The target was an antibiotic biosynthesis monooxygenase from Pseudomonadota: MLNDVAKAHTVVAILQAAEGKEEALKQALIEVIEPSRKEKQCIEYKLHQDKNNPGQFILYENWQSAEGHVEQFKKPYITALAEQLKELLAKPYQVFFATELP

The starting binder was a 120-residue nanobody: EVQLVESGGGLVQAGGSLRLSCAASGFIFGIPWMYWYRQAPGKEREWVAAIDIAGVTVYADSVKGRFTISRDNSKNTVYLQMNSLKPEDTAVYYCNVLVITRDGRAEHYWGQGTQVTVSS

A model of the two together, with the target as the first chain:
């Protein structure tokens, strides 16, 4: 009971830019950082660039609930990102959902 | 239990069009990704197209400009509009969905496949 209410919902997404689209993908992802962090349900939202593969980016996110994360997809800034990403990704981004271990 | 039902396959002449659909049913908290794959006789299954819950689309190079993936989140259904079909597109087409389960895990589910045959 208490653990269910207290547990954050962790999301890790790994995005690979299409060839020649690395900088464009980077900038598109940077633009959603601040709006994402302002979401009431968002605990943490961080973007990383892979040091060995500069076209690969990693989002590390913590949300108060899985529901809070799913509701973000409806926001205008996310649907705008989705339109940009149609030409920027080499493959579907990978996503992991996790619970932090003590 | 999540179940997938594909439809829309068939026999079509080169240059023609087909529209595939795949409906997911069962208890579904969310579907982050929906995919189409295909497998031609004697070949490995290959990814064709994907669409995420927000509408991000990604296509394999071999189908860009000819195929369009779309989804209807209210029906948990994914579509593949296939235009300008070529004999090389002949394959069994499979839908796959990544479903968020009640406990917050993500699991892939596969459909049974639908045959698309493009005659020259």
């Amino acid at each position: 009971m208490l653990n269910d209410v207290a547990k954050a919902h962790t999301v890790v997404a790994i995005l690979q830019a299409a060839e020649g689209k690395e900088e464009a993908l980077k900038q598109a992802l940077i633009e959603v950082i601040e709006p994402s962090r302002k979401e009431k349900q968002c605990i943490e939202y961080k973007l990383h660039q892979d040091k060995n593969n500069p076209g690969q980016f990693i989002l590390y996110e913590n949300w108060q609930s899985a529901e809070g994360h799913v509701e973000q997809f409806k926001k205008p800034y996310i649907t705008a990102l989705a339109e940009q990403l149609k030409e920027l990704l080499a493959k579907p981004y990978q996503v992991f959902f996790a619970t932090e271990l003590p | 239990e999540v179940q997938l039902v594909e439809s829309g396959g068939g026999l079509v002449q080169a240059g023609g069009s087909l529209r595939l659909s795949c409906a997911a049913s069962g208890f579904i908290f969310g579907i982050p990704w929906m995919y189409w794959y295909r497998q031609a006789p004697g070949k490995e299954r290959e990814w064709v197209a994907a669409i995420d819950i927000a509408g991000v689309t990604v296509y394999a190079d071999s189908v860009k400009g000819r195929f369009t993936i779309s989804r209807d989140n209210s029906k948990n259904t994914v579509y593949l509009q296939m235009n300008s079909l070529k004999p090389e597109d002949t394959a069994v087409y499979y839908c796959n969905v990544l479903v968020i389960t009640r406990d917050g895990r993500a699991e892939h589910y596969w459909g049974q496949g639908t045959q698309v045959t493009v005659s020259s």

We'll number residues sequentially along each chain, without an antibody numbering scheme. Every structure and binding effect here was computed, and none was measured.

Let's look at the site. On one side lay the target's helices, with Ala66, Glu67, Phe73, Ala82, Leu85 and Lys86. On the other, a loop carrying Leu89 through Tyr93 led into a strand with Val95 and Phe97. The nanobody surrounded the target's Pro92 with Trp33, Tyr35, Trp47, Ala50 and Val58. Its CDR1 and CDR2 loops also reached the helices, while CDR3 lay against the target's Phe97. Each step made one substitution in the running best.

## Step 1: Ile100

We began with I100L in CDR3, where isoleucine rested on the target's Phe97. Predicted binding was much stronger, and this became the running best. Leucine kept that contact, and the binder's Arg102 gained a salt bridge to the target's Glu67. Moving the side chain's branch one carbon outward may have let the loop settle into a better position.

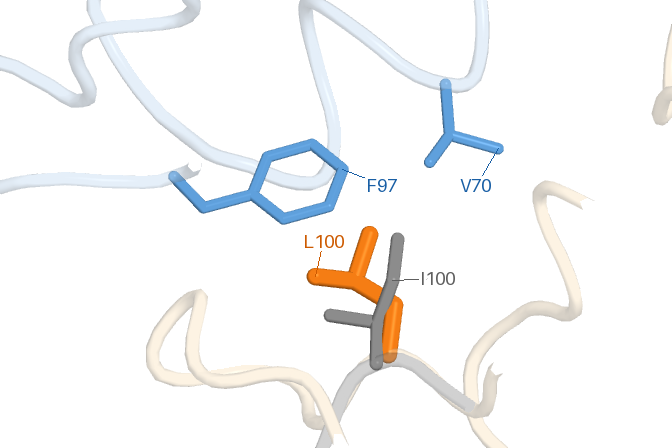
I100L near the target's Val70 and Phe97, with the old side chain gray, the new one orange and target residues blue. Here and below, any dashes link polar atoms that lie close in one sampled model; the text goes by what most predictions agree on, which may be fewer bonds.

## Step 2: Val58

V58S changed a CDR2 valine that contacted the target's Leu89, Lys91 and Pro92. Computed binding went down sharply, and the complex could not be modelled reliably. Serine is smaller and polar, so it probably covered this largely nonpolar stretch poorly.

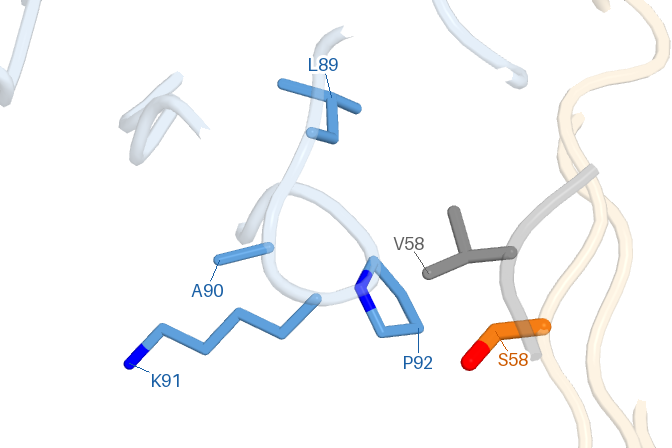
V58S beside the target's Leu89, Ala90, Lys91 and Pro92.

## Step 3: Trp33

Next came W33E in CDR1. The tryptophan lay against the target's Pro92 and Tyr93 and hydrogen-bonded to the Tyr93 backbone. The result was a large predicted loss, with no trustworthy binding geometry. Glutamate offers neither a broad ring nor a side-chain hydrogen-bond donor, and its charge is costly to bury.

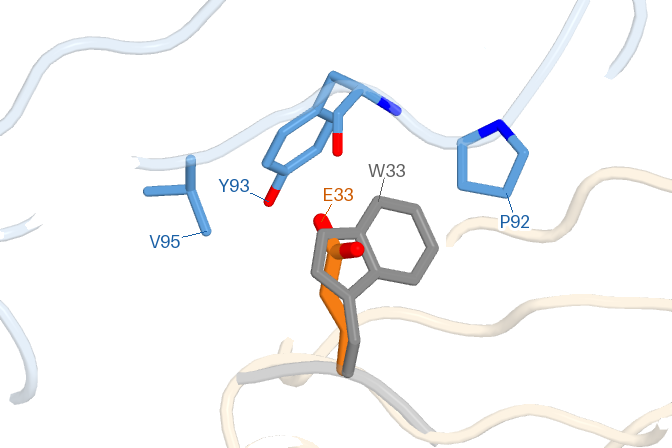
W33E laid onto the earlier design's pose, with the target's Pro92, Tyr93 and Val95.

## Step 4: Leu98

L98Y replaced a CDR3 leucine that only grazed the target's Val95 and Phe97. Predicted binding was stronger, so we carried it forward alongside Leu100. Tyrosine made firm contact with both residues, suggesting that its longer, flat side chain bridged a gap to the strand.

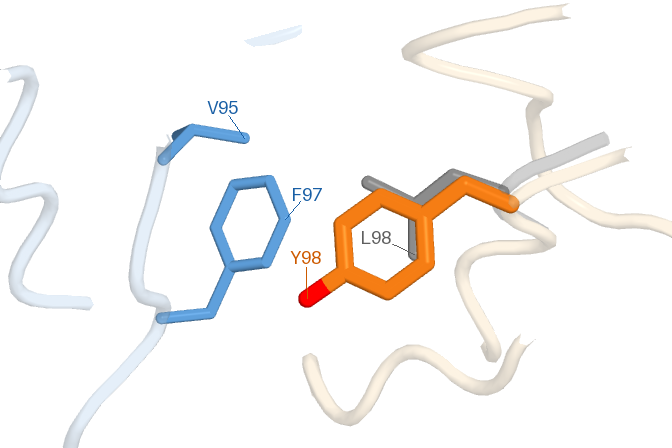
L98Y opposite the target's Val95 and Phe97.

## Step 5: Trp33

W33V returned to the tryptophan on the target's Pro92 and Tyr93. This was expected to reduce affinity greatly, and the binder's placement became uncertain. Since a nonpolar replacement also fared badly, charge was probably not the whole story with glutamate. Both lacked tryptophan's ring and its hydrogen bond.

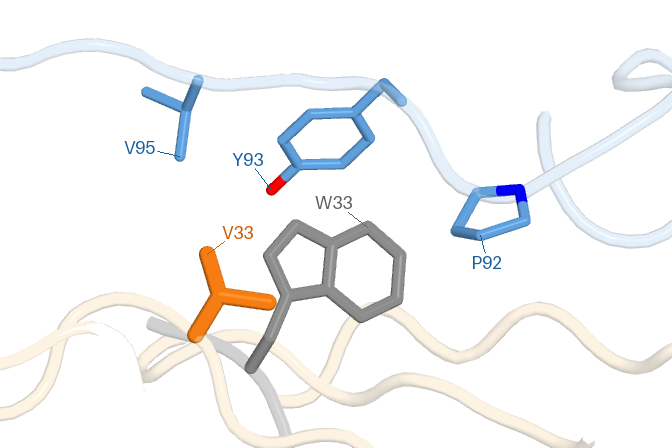
W33V near the target's Pro92, Tyr93 and Val95.

## Step 6: His108

H108Q altered a CDR3 histidine with no consistent target contact. Computed binding fell steeply. Glutamine made no consistent contact either, but the binder's Trp33 lost its hydrogen bond, and its Tyr98 came away from the target's Val95 and Phe97. We can infer an indirect role for the histidine, perhaps in supporting the loop's shape.

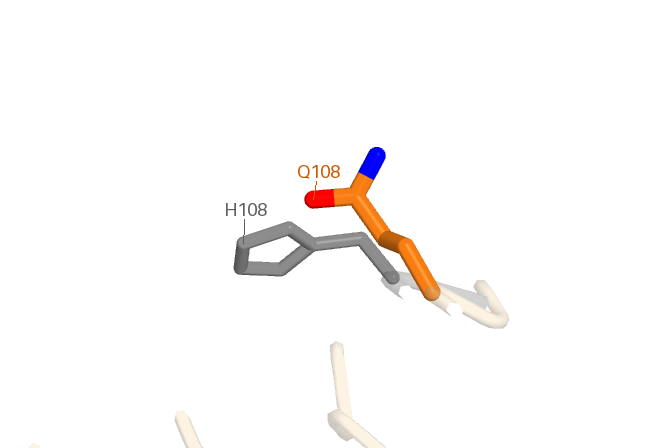
H108Q, with no target residue close enough to be drawn.

## Step 7: Leu100

L100V shortened the leucine resting on the target's Phe97. Predicted binding was much weaker, and no dependable pose emerged. Valine branches next to the backbone, like the original isoleucine, and has even less reach, so it may have left the space underfilled.

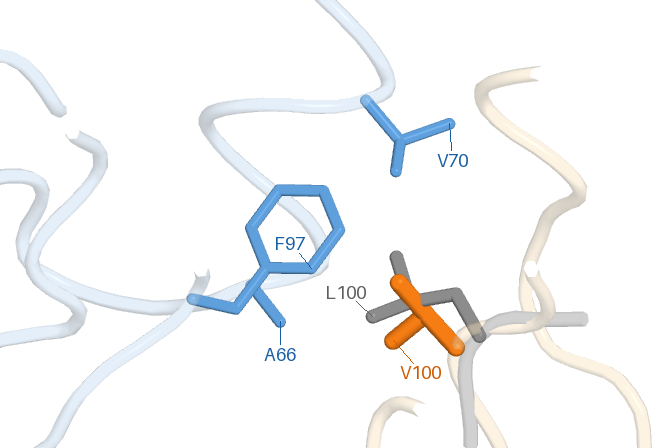
L100V with the target's Ala66, Val70 and Phe97.

## Step 8: Ala106

A106F put a ring in place of a CDR3 alanine that also touched the target's Phe97. This brought a large predicted loss and left the complex poorly defined. A methyl group already reached the target here, so there was probably little room for more.

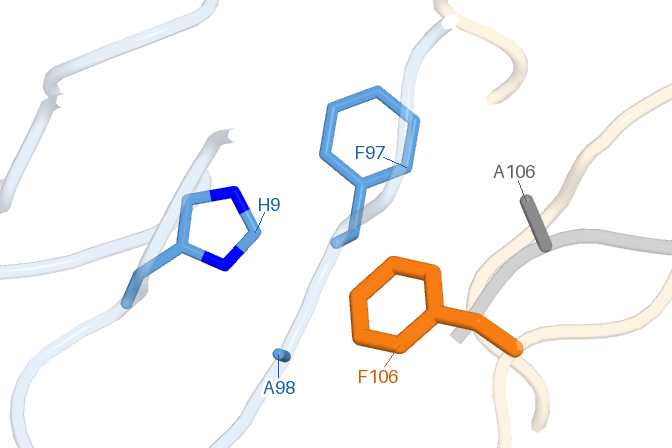
A106F near the target's His9, Phe97 and Ala98.

## Step 9: Leu100

L100F enlarged the leucine against the target's Phe97. Computed binding dropped a long way, without a reliable model of the new contacts. With isoleucine, valine and phenylalanine all behind leucine, this position seemed to select for a particular size and shape, beyond simple hydrophobicity.

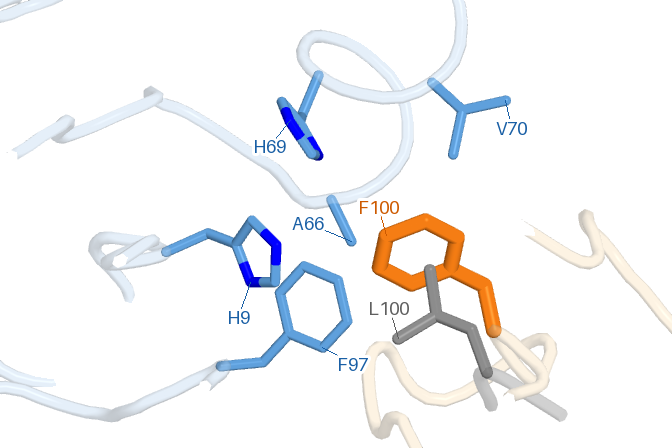
L100F among the target's His9, Ala66, His69, Val70 and Phe97.

## Step 10: Gly104

G104R changed a CDR3 glycine that brushed the target's His9, Ala66 and Phe97. The substitution was expected to reduce affinity severely, and the docking became uncertain. Arginine may have crowded the target, or the loop may have needed a backbone conformation that favors glycine.

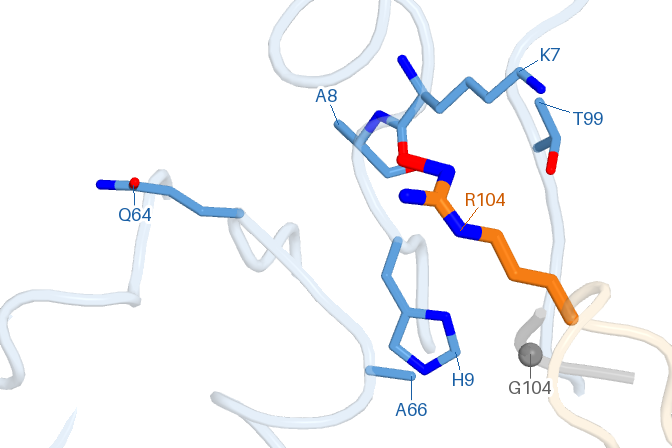
G104R near the target's Lys7, Ala8, His9, Gln64, Ala66 and Thr99.

## Step 11: Arg102

R102H replaced the CDR3 arginine paired with the target's Glu67. Predicted binding stayed about the same, and the running best kept arginine. Histidine held no lasting contact with the target. So the salt bridge apparently contributed little, and was unlikely to explain the predicted gain in the first step.

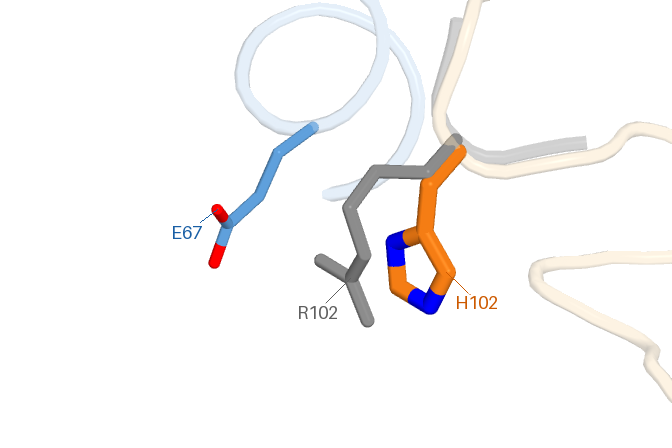
R102H with the target's Glu67.

## Step 12: Pro32

P32L changed a CDR1 proline that touched the target's Phe97. Computed binding went up, and Leu32 joined Tyr98 and Leu100 in the running best. The leucine reached the target's Phe73, Val95 and Phe97, apparently filling a hydrophobic hollow between helix and strand. Meanwhile the binder's Tyr98 lost its firm hold on the latter two, as though leucine had taken over its job.

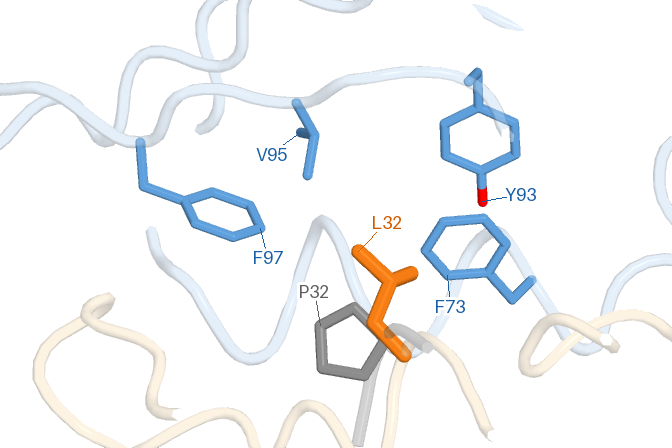
P32L with the target's Phe73, Tyr93, Val95 and Phe97.

## Step 13: Tyr35

Y35F removed the hydroxyl from a CDR1 tyrosine lying against the target's Pro92. Predicted binding was essentially unchanged, and tyrosine stayed. Phenylalanine made the same contact, which suggests that the hydroxyl added little to what the ring provided.

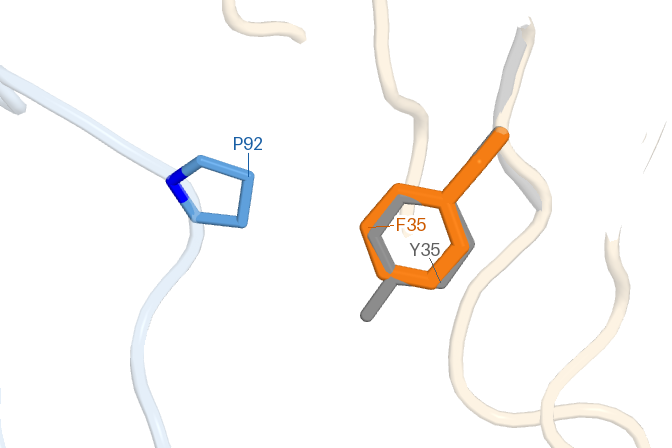
Y35F beside the target's Pro92.

## Step 14: Arg102

R102K kept a positive charge at the position paired with the target's Glu67. Computed binding held about level, so we retained arginine. Lysine only skimmed the target's Ala66 and Glu67. As with histidine, the bridge seemed dispensable, perhaps because water competes well for charges at an interface's edge.

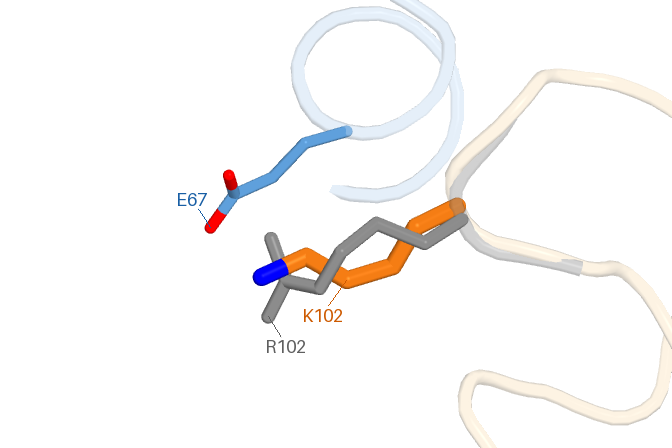
R102K with the target's Glu67.

## Step 15: Leu32

L32F enlarged the leucine nestled against the target's Phe73, Val95 and Phe97. A large predicted loss followed, with no convincing pose. The hollow seemingly had room for more than proline, but could not accommodate a rigid aromatic ring.

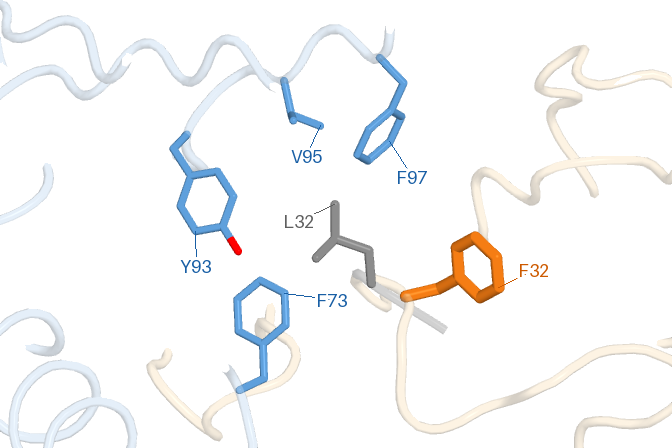
L32F laid onto the earlier design's pose, with the target's Phe73, Tyr93, Val95 and Phe97.

## Step 16: Asp52

D52I replaced a CDR2 aspartate that both touched and hydrogen-bonded to the target's Tyr93. Predicted binding was far weaker, and the binder's position was unresolved. Isoleucine's side chain cannot accept a hydrogen bond, so it may have left the tyrosine without a partner while adding awkward bulk.

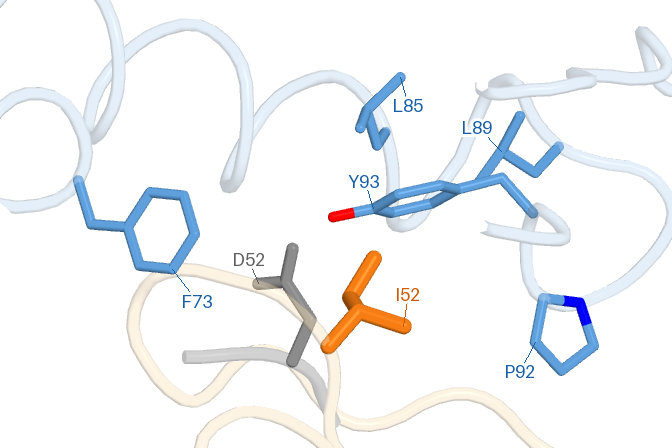
D52I among the target's Phe73, Leu85, Leu89, Pro92 and Tyr93.

## Step 17: Ala54

A54M lengthened a CDR2 alanine in light contact with the target's Phe73, Ile78, Thr79 and Ala82. Computed binding went down, and the substitution was dropped. Methionine did settle against the target's Phe73, Ile78 and Tyr93, but the binder's Thr57 lost contact with the target's Lys86. Making room for it may have shifted CDR2, at a cost the new contacts did not repay.

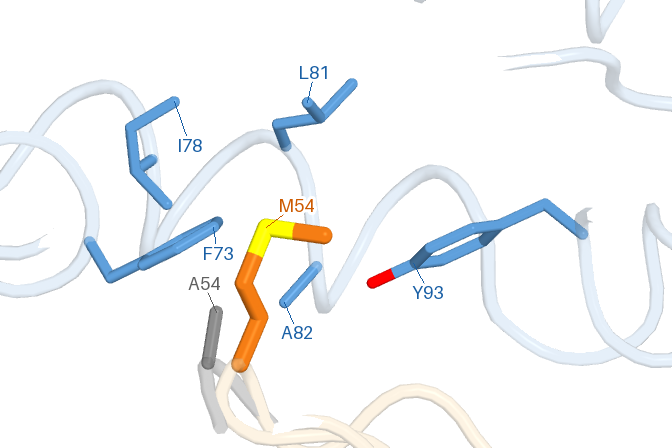
A54M with the target's Phe73, Ile78, Leu81, Ala82 and Tyr93.

## Step 18: Tyr98

Y98F took the hydroxyl off the CDR3 tyrosine, which by now only grazed the target's Val95 and Phe97. There was no clear change in predicted binding, and tyrosine remained. Phenylalanine rested on the target's Val95, so with Leu32 present, either ring seemed adequate.

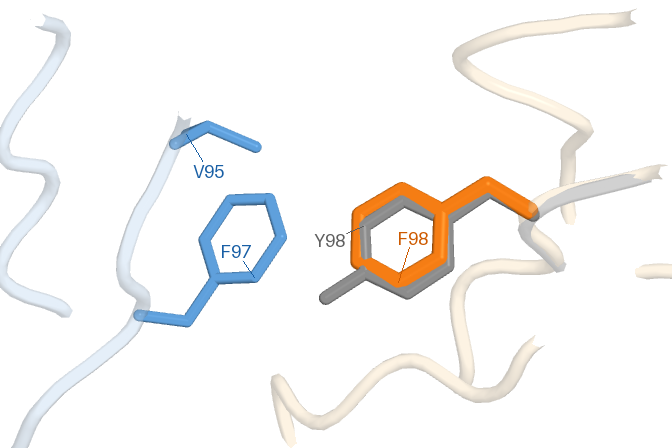
Y98F opposite the target's Val95 and Phe97.

## What the predictions favored

The best design overall carried P32L+L98Y+I100L: EVQLVESGGGLVQAGGSLRLSCAASGFIFGILWMYWYRQAPGKEREWVAAIDIAGVTVYADSVKGRFTISRDNSKNTVYLQMNSLKPEDTAVYYCNVYVLTRDGRAEHYWGQGTQVTVSS

Its interface was modelled with confidence, and its predicted binding was much stronger than that of the starting nanobody.

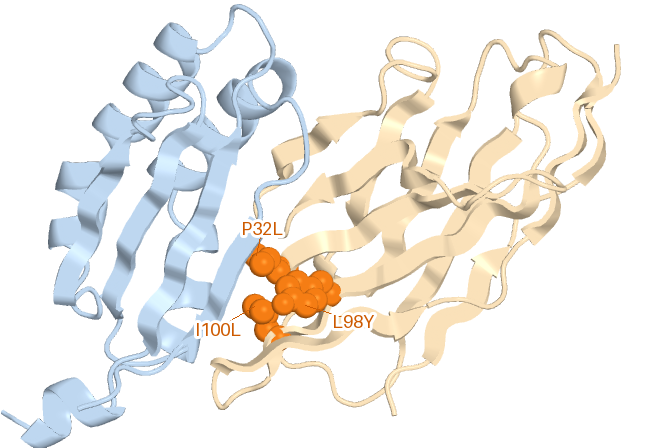
The whole final complex, with the target pale blue, the binder pale orange and the side chains that differ from the start as orange spheres.

So what did this target want? Around its Pro92 and Tyr93, the predictions favored keeping the binder's Trp33 and Asp52 for their hydrogen bonds and Val58 for nonpolar cover, with either tyrosine or phenylalanine at 35. On the target's Phe73, Val95 and Phe97 patch, they favored closely fitted aliphatic side chains, namely leucine at binder positions 32 and 100. Tyrosine at 98 was preferred to leucine before Leu32 arrived, and afterward phenylalanine served about as well. Position 102 tolerated losing its salt bridge.

The predictions argued against phenylalanine at binder positions 32, 100 and 106, valine at 100, and long side chains in place of Ala54 or Gly104. They also favored leaving His108 alone, even though it made no consistent contact with the target.